Engineer: The target is bacterial large ribosomal subunit protein uL24.

Target sequence: MSNMKLKKGDIVMVIAGKEKGKTAKIVRVLRDENRVLLDGLNLVKRHRRADRQGKKGQIVDLPQPLHASNVMIVDPKSGKPSRIKITRGKDGARERVAVKSGEKIK

Starting minibinder: DGMIYVFMKMYNQIYDRVKKKGFKNLSKEEKEYILYELKDLEQMSKNQIKKHPKDKKLVRMYRKLIRKIRKLMKRVRQ

Predicted starting complex, target first:
């Protein structure tokens, strides 16, 4: 909750753990847990239940959330990880900007 | 401007994951997920072309990436 400036659709780089250095899009933000779900990263094998039909399980790769402290936004200008700063636009609306470049993040 | 290289990196990450697993070893669910990722990346690349239509070099780079994405999708579907 306290540091969640990330939004669904943001491109981020993983900065810690087994997926360090990889880049992915956020598909879900879990604000209560301060975690994010990334496309195609942090996959774990799960024994899938076939509900009421299943007599045989399946093993599938499913993404697991990562804590937000382990990712950084990708600066759209440089393509490199950056911190996010909140500023006010001309109309008074809050805007997210990449600290490194000052570039607006939509 | 930097996003083309980010998208290329994302493409390479998907390709490497598929190649490491082996195209013939993908389950139906894994194929569906990979196709979803590739389709999303294709759409994002198309959107970048719409945002920068006059930058012919950039448009050409995104179009090349889109062709790679489509080729990989075709292989995954086989």
């Amino acid at each position: 909750m306290s540091n969640m400036k990330l939004k669904k659709g943001d491109i981020v780089m993983v900065i810690a753990g087994k997926e360090k250095g990889k880049t992915a899009k956020i598909v879900r933000v879990l604000r209560d847990e301060n975690r994010v779900l990334l496309d195609g990263l942090n996959l774990v094998k799960r024994h899938r239940r076939a509900d009421r039909q299943g007599k045989k399980g399946q093993i599938v790769d499913l993404p697991q959330p990562l804590h937000a402290s382990n990712v950084m936004i990708v600066d759209p200008k440089s393509g490199k990880p950056s911190r996010i700063k909140i500023t006010r636009g001309k109309d008074g609306a809050r805007e997210r900007v990449a600290v490194k470049s000052g570039e607006k993040i939509k | 401007d930097g996003m083309i290289y980010v998208f290329m990196k994302m493409y390479n990450q998907i390709y490497d994951r598929v190649k490491k697993k082996g195209f013939k070893n993908l389950s139906k669910e894994e194929k569906e997920y990979i196709l979803y990722e590739l389709k999303d990346l294709e759409q994002m690349s198309k959107n970048q072309i719409k945002k920068h239509p006059k930058d012919k070099k950039l448009v050409r780079m995104y179009r090349k990436l889109i062709r790679k994405i489509r080729k990989l999708m075709k292989r995954v579907r086989q």

Analyst: Every structure and outcome here is predicted, and none is measured.

Engineer: The first mutant changes the binder's glutamine 13 to tyrosine and aspartate 40 to asparagine. Gln13, on helix 1, touches target Lys22 and hydrogen-bonds to the Thr23 backbone. Asp40, on helix 2, forms a salt bridge with target Lys25, near the like-charged Asp39. Does the pair improve predicted binding, or is it a liability?

Analyst: It's a large predicted liability, with no reliable placement on the target. Losing either the hydrogen bond or the salt bridge could be responsible. The starting design remains the current lead.

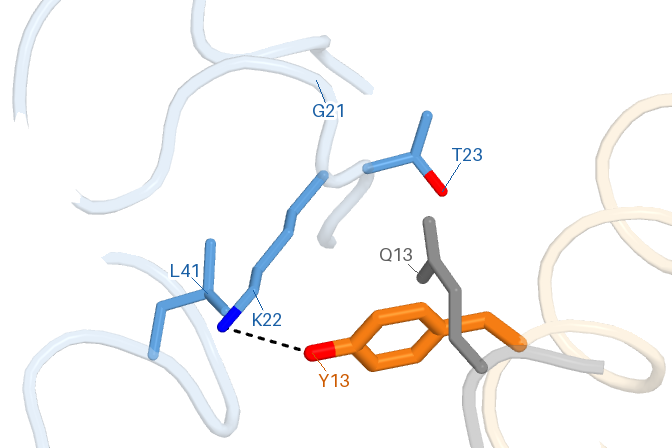
Glutamine 13 to tyrosine, with the old side chain gray, the new one orange, and target Gly21, Lys22, Thr23 and Leu41 blue. Throughout, dashed lines are the polar contacts of just the one model drawn; the text counts only contacts that most of the models share.

Engineer: Next are glycine 2 to proline, valine 6 to leucine and glutamate 29 to alanine. On the target, Gly2 makes a backbone-to-backbone hydrogen bond with Lys77, Val6 rests against Val74 and Gly79, and Glu29 grazes Gln58. Is this mutant predicted to bind more tightly than the current lead?

Analyst: No; predicted binding is much weaker, and the docking is uncertain. Proline may constrain the backbone awkwardly, or leucine may crowd valine's site.

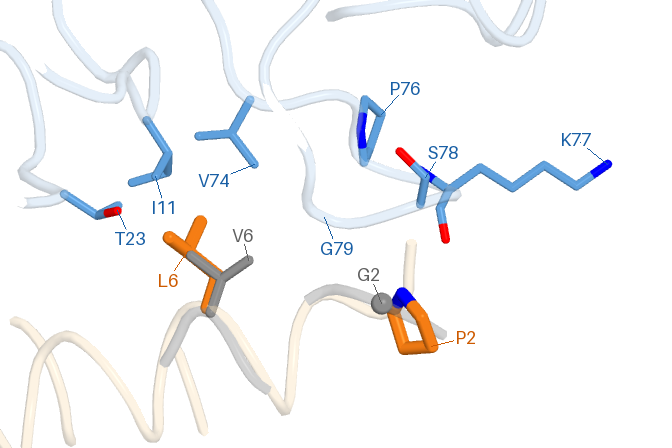
Valine 6 to leucine and glycine 2 to proline, overlaid on the earlier pose beside target Val74, Lys77 and Gly79.

Engineer: Should glutamine 13 to serine and glutamate 30 to aspartate go into affinity maturation? Gln13 meets target Lys22 and Thr23, while Glu30 lies near the target's similarly negative Asp61.

Analyst: No; they seem to undermine modelled binding severely. No dependable complex emerges. Serine may be too short to reach the target backbone, though the aspartate could also contribute.

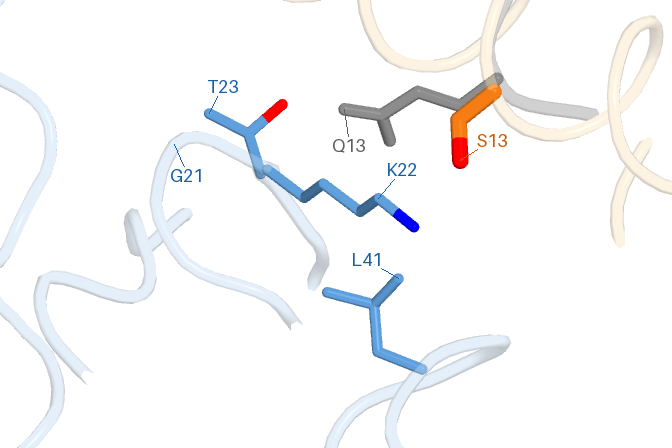
Glutamine 13 to serine, near target Lys22 and Thr23.

Engineer: Consider aspartate 1 to phenylalanine, glutamine 13 to tyrosine and glutamate 29 to tryptophan. Asp1 brushes target Pro76 and Lys77, Gln13 meets target Lys22 and Thr23, and Glu29 skims target Gln58. Improvement or liability?

Analyst: A major predicted liability, without a clear binding arrangement. Replacing Gln13 is a recurring suspect, but these mutants don't isolate it.

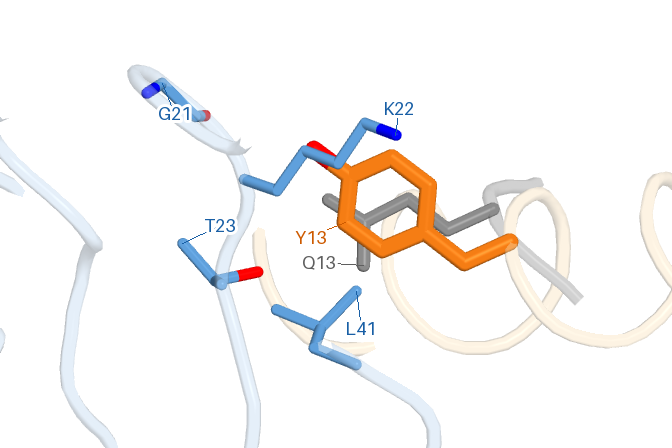
Glutamine 13 to tyrosine, beside target Gly21, Lys22, Thr23 and Leu41.

Engineer: Now aspartate 1 to phenylalanine comes with tyrosine 33 to lysine and glutamate 37 to glutamine. Asp1 brushes target Pro76 and Lys77, Tyr33 lies against target Gly40 and bonds to its backbone, and Glu37 grazes target Asp39 and Gly40. Is tighter binding expected?

Analyst: Yes, it's predicted to bind more tightly and becomes the current lead. Gln37 rests against target Asp39 and hydrogen-bonds to its backbone, while binder Asp40 no longer sits close to that acid. Phe1 and Lys33 only skim target Lys77 and Asp61, respectively. Less charge repulsion around Asp39 plausibly helps, although no single mutation can take the credit.

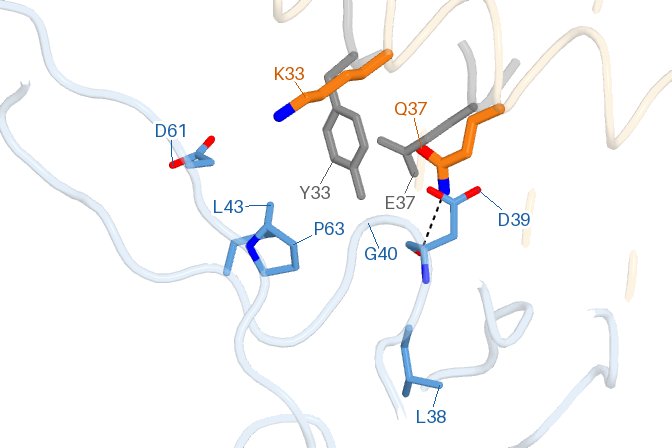
Glutamate 37 to glutamine and tyrosine 33 to lysine, with target Asp39, Gly40 and Asp61.

Engineer: Should tyrosine 36 to arginine go into affinity maturation? Tyr36, on helix 2, has no consistent target contact.

Analyst: Yes; it seems to boost predicted binding, and it joins the current lead. Arg36 forms a salt bridge with target Asp39. Its length and positive charge probably turn an idle position into a partner for that acidic loop residue.

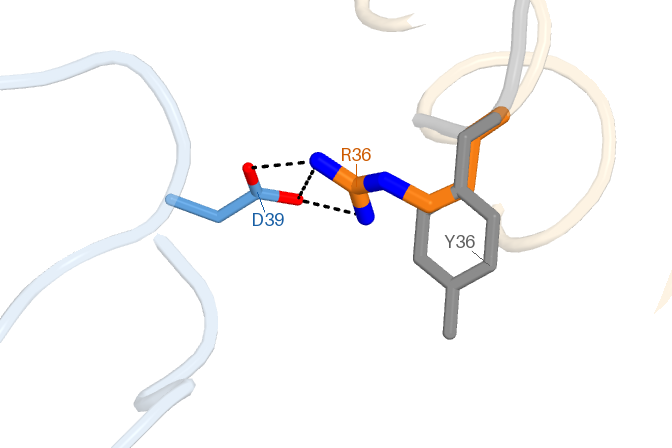
Tyrosine 36 to arginine, with target Asp39.

Engineer: Take glycine 2 to threonine, arginine 17 to glutamine and glutamine 37 to histidine. Gly2 now brushes the target loop from Lys77 to Gly79, while Arg17 and Gln37 bond to the target backbone at Gly40 and Asp39, respectively. Do these help or hurt?

Analyst: They hurt predicted binding greatly. Thr2 bonds to the target backbone at Lys77, Gln17 does so at Leu41 and Leu43, and His37 bonds to target Asp39. Packing grows around target Leu41 and Leu43, but binder Met3 loses target Val74 and Gln13 loses target Lys22. The binder may sit differently; the contacts alone don't explain the drop.

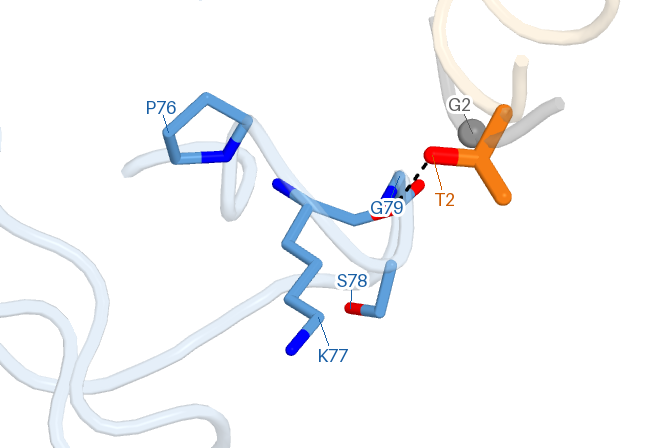
Glycine 2 to threonine, beside target Pro76, Lys77, Ser78 and Gly79.

Engineer: What about lysine 9 to arginine, methionine 10 to tryptophan and glutamate 29 to leucine? Lys9 bonds to the target's Gly21 backbone, Met10 lies against target Ile11 and Thr23, and Glu29 grazes target Arg48 and Val60. Is modelled binding tighter?

Analyst: No; modelled binding is far weaker, with no trustworthy pose. Rigid, bulky tryptophan may not fit against the strands as flexible methionine does, though the other mutations could share the blame.

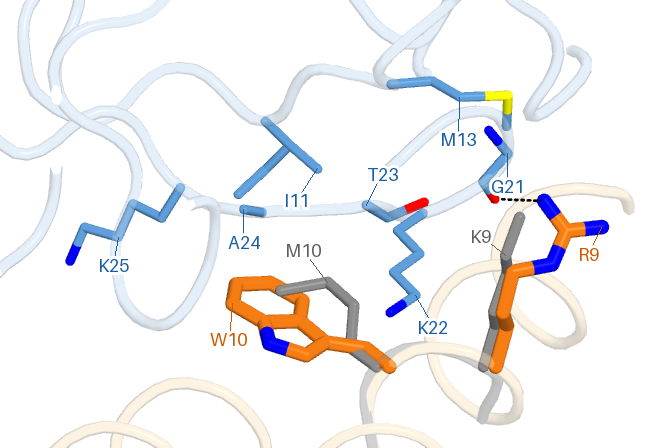
Methionine 10 to tryptophan and lysine 9 to arginine, with target Ile11, Gly21 and Thr23.

Engineer: Does lysine 9 to glutamine alone belong in affinity maturation? It replaces the side chain bonding to target Gly21.

Analyst: It's optional; predicted binding seems about the same, and the current lead keeps Lys9. Gln9 preserves that hydrogen bond and adds one to target Thr23. The positive charge appears dispensable when another donor takes over.

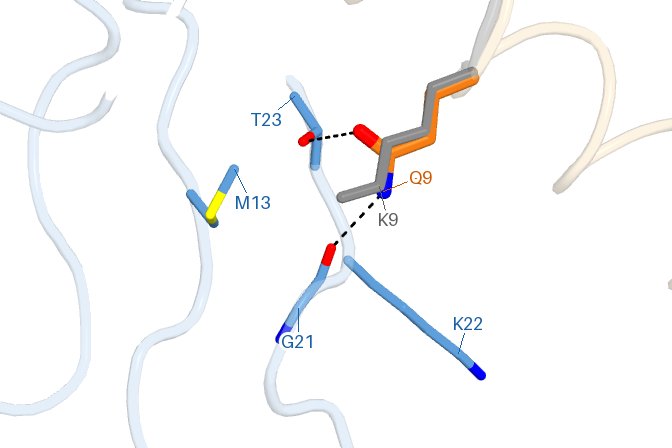
Lysine 9 to glutamine, near target Gly21 and Thr23.

Engineer: Are glutamine 13 to methionine and arginine 17 to lysine an improvement or a liability? The originals bond to the target backbone at Thr23 and Gly40, respectively.

Analyst: A serious predicted liability, leaving the binder's position unresolved. Methionine lacks glutamine's amide, and lysine keeps arginine's charge without its reach, so either bond may be lost.

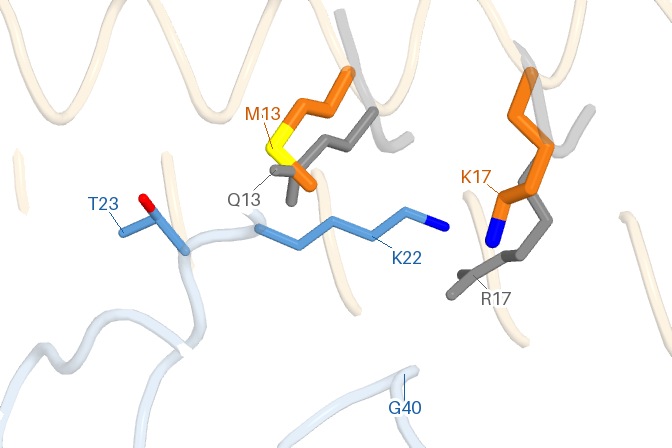
Glutamine 13 to methionine and arginine 17 to lysine, with target Lys22, Thr23 and Gly40.

Engineer: Suppose glutamine 13 to methionine accompanies methionine 10 to arginine. Gln13 touches target Lys22, Met10 touches target Ile11, and both meet Thr23. Is this mutant expected to bind more tightly?

Analyst: No; computed binding is much weaker, and no convincing complex forms. Arginine may put charge against nonpolar Ile11, on top of the missing amide at binder position 13.

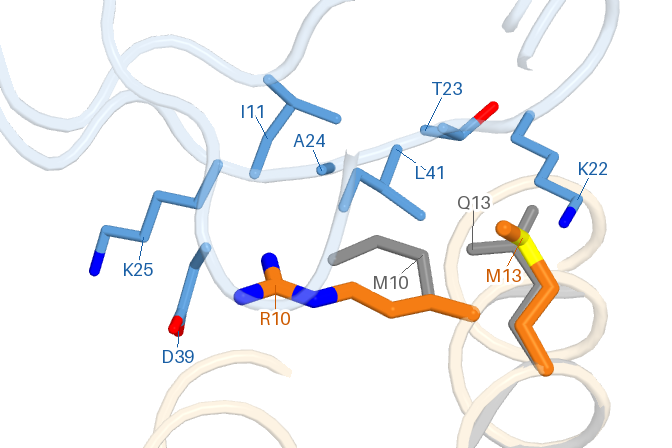
Methionine 10 to arginine and glutamine 13 to methionine, superimposed on the earlier pose near target Ile11, Lys22 and Thr23.

Engineer: Should arginine 17 to tyrosine go forward for maturation? Arg17 reaches from helix 1 to the target's Gly40 backbone.

Analyst: No; it seems to undermine predicted binding sharply. Tyr17 finds no lasting contact, and a new bond from binder Gln37 to target Asp39 doesn't compensate. This single mutation suggests that arginine's long, flexible donor matters here.

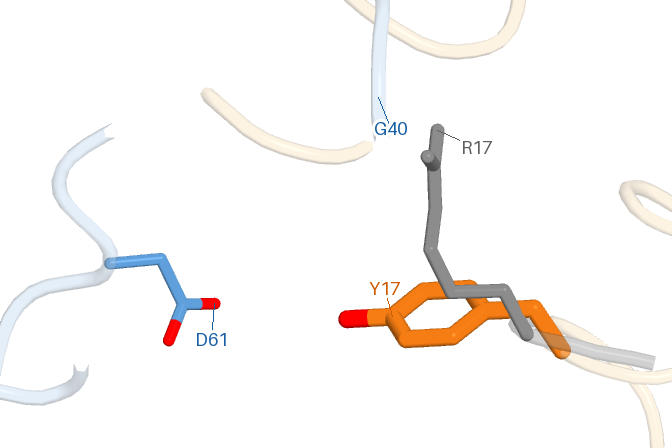
Arginine 17 to tyrosine, with target Gly40 and Asp61.

Engineer: Do glycine 2 to leucine and methionine 3 to valine help, or are they a liability? Gly2 skims the target's Lys77 loop, and Met3 nestles against target Ile11, Val74 and Pro76.

Analyst: They're a large predicted liability, with no settled docking. Valine may fall short of that hydrophobic patch, or leucine may crowd the loop.

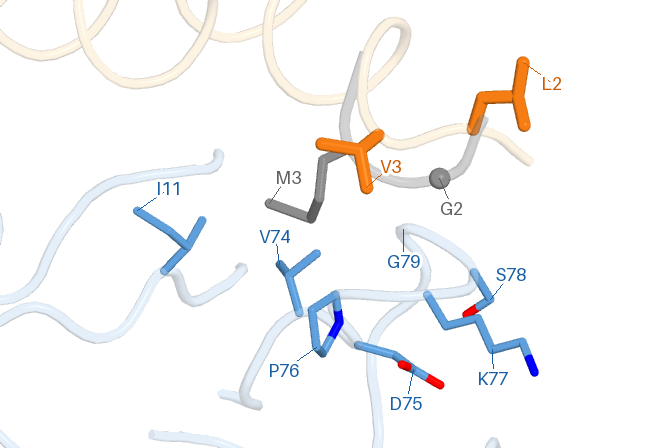
Methionine 3 to valine and glycine 2 to leucine, beside target Ile11, Val74, Pro76 and Lys77.

Engineer: Next come arginine 36 to asparagine and glutamine 37 to histidine. Both originals engage target Asp39, through a salt bridge and a backbone hydrogen bond, respectively. Does predicted binding tighten?

Analyst: No; it's predicted to be far weaker. Asn36 has no stable partner, while His37 touches and hydrogen-bonds to Asp39 but loses the backbone bond. Given arginine's earlier benefit, the missing salt bridge probably contributes.

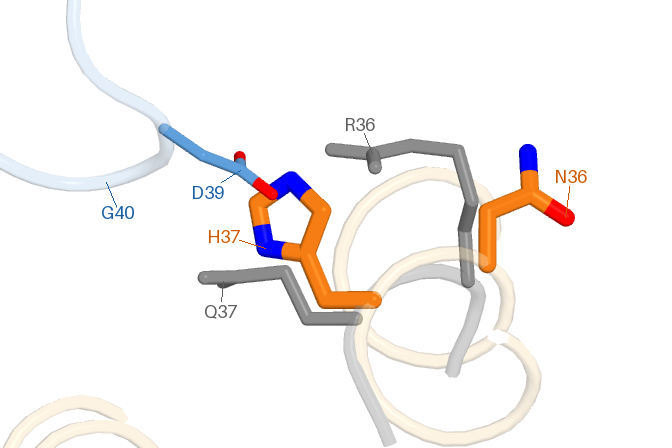
Glutamine 37 to histidine and arginine 36 to asparagine, with target Asp39 and Gly40.

Engineer: Should lysine 9 to methionine and arginine 17 to proline enter affinity maturation? The originals bond to the target backbone at Gly21 and Gly40.

Analyst: No; they seem to weaken modelled binding greatly. Met9 merely brushes target Gly21 and Thr23, and Pro17 holds no contact. Binder Met3 and Gln37 also lose their packing against target Val74 and Asp39, respectively. Neither new side chain donates hydrogen bonds, and proline may distort helix 1.

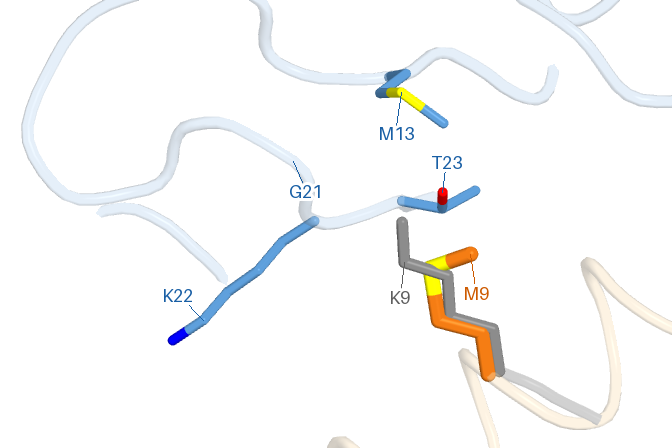
Lysine 9 to methionine, near target Gly21 and Thr23.

Engineer: How about the binder's lysine 33 to tyrosine and lysine 39 to arginine? Lys33 grazes target Asp61, and Lys39 has no regular target partner. Improvement or liability?

Analyst: They improve predicted binding, and both enter the current lead. The restored Tyr33 hydrogen-bonds to target Asp39 and the Gly40 backbone while resting against Gly40. Binder Glu30 gains a salt bridge with target Lys45, although binder Lys21 also nears that positive charge. Arg39 still lacks a partner, so tyrosine is the likelier contributor, though this pair doesn't isolate it.

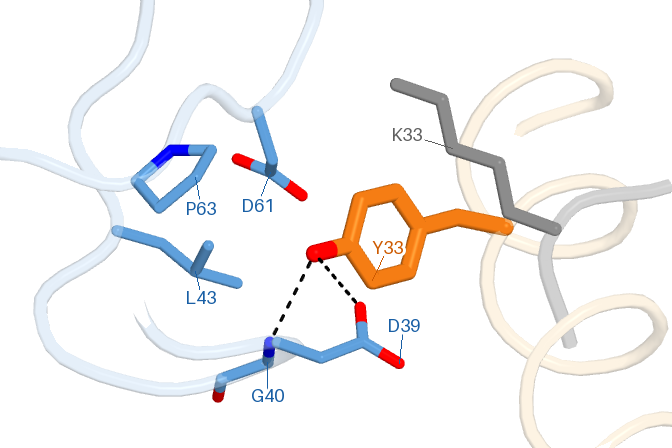
Lysine 33 to tyrosine, with target Asp39, Gly40 and Asp61.

Engineer: Tyrosine 33 to phenylalanine removes the hydroxyl that bonds to target Asp39 and Gly40. Is it predicted to bind more tightly than the current lead?

Analyst: No; predicted binding is much weaker. Phe33 still lies against Gly40, but the hydrogen bonds vanish, as does the bridge from binder Glu30 to target Lys45. Since an earlier lead managed with lysine here, the trouble may be a wholly nonpolar ring beside polar groups it cannot satisfy.

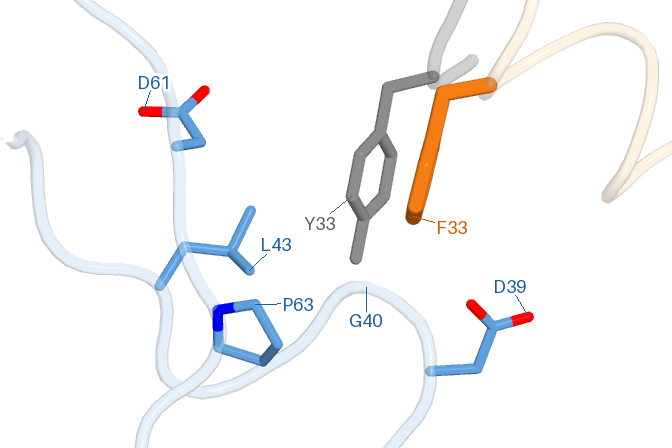
Tyrosine 33 to phenylalanine, with target Asp39, Gly40 and Leu43.

Engineer: Which design comes out best overall?

Analyst: The current lead, predicted to bind far better than the start, with a confidently modelled interface. It carries aspartate 1 to phenylalanine, tyrosine 36 to arginine, glutamate 37 to glutamine and lysine 39 to arginine.

Final sequence: FGMIYVFMKMYNQIYDRVKKKGFKNLSKEEKEYILRQLRDLEQMSKNQIKKHPKDKKLVRMYRKLIRKIRKLMKRVRQ

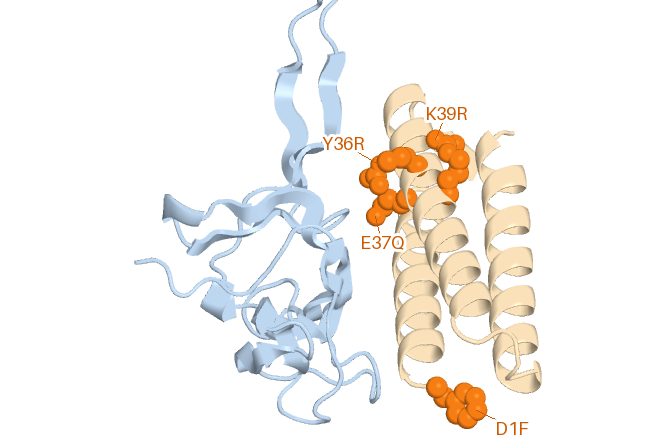
The whole final complex, with the target pale blue, the binder pale orange, and side chains that differ from the start as orange spheres.

Engineer: What does this target want from a binder?

Analyst: The predictions favor hydrogen-bond donors and positive charge around the target's Asp39 and Gly40 loop. Single mutations support the binder's Arg17, Arg36 and Tyr33 hydroxyl. Neutral Gln37 fits that picture, though its evidence comes only from combined mutations. Binder Glu30 and Asp40 add salt bridges to target Lys45 and Lys25.

Along helix 1, the predictions favor keeping small Gly2 beside target Lys77, nonpolar Met3, Val6 and Met10 over the target surface around Ile11 and Val74, and Gln13 bonded to the target's Thr23 backbone. Those preferences also rest on combined mutations. Binder position 9 accepts lysine or glutamine as its donor.

They argue against replacing Gln13, resizing or charging the nonpolar contacts, putting proline into helix 1, and stripping away the groups that engage target Asp39 and Gly40.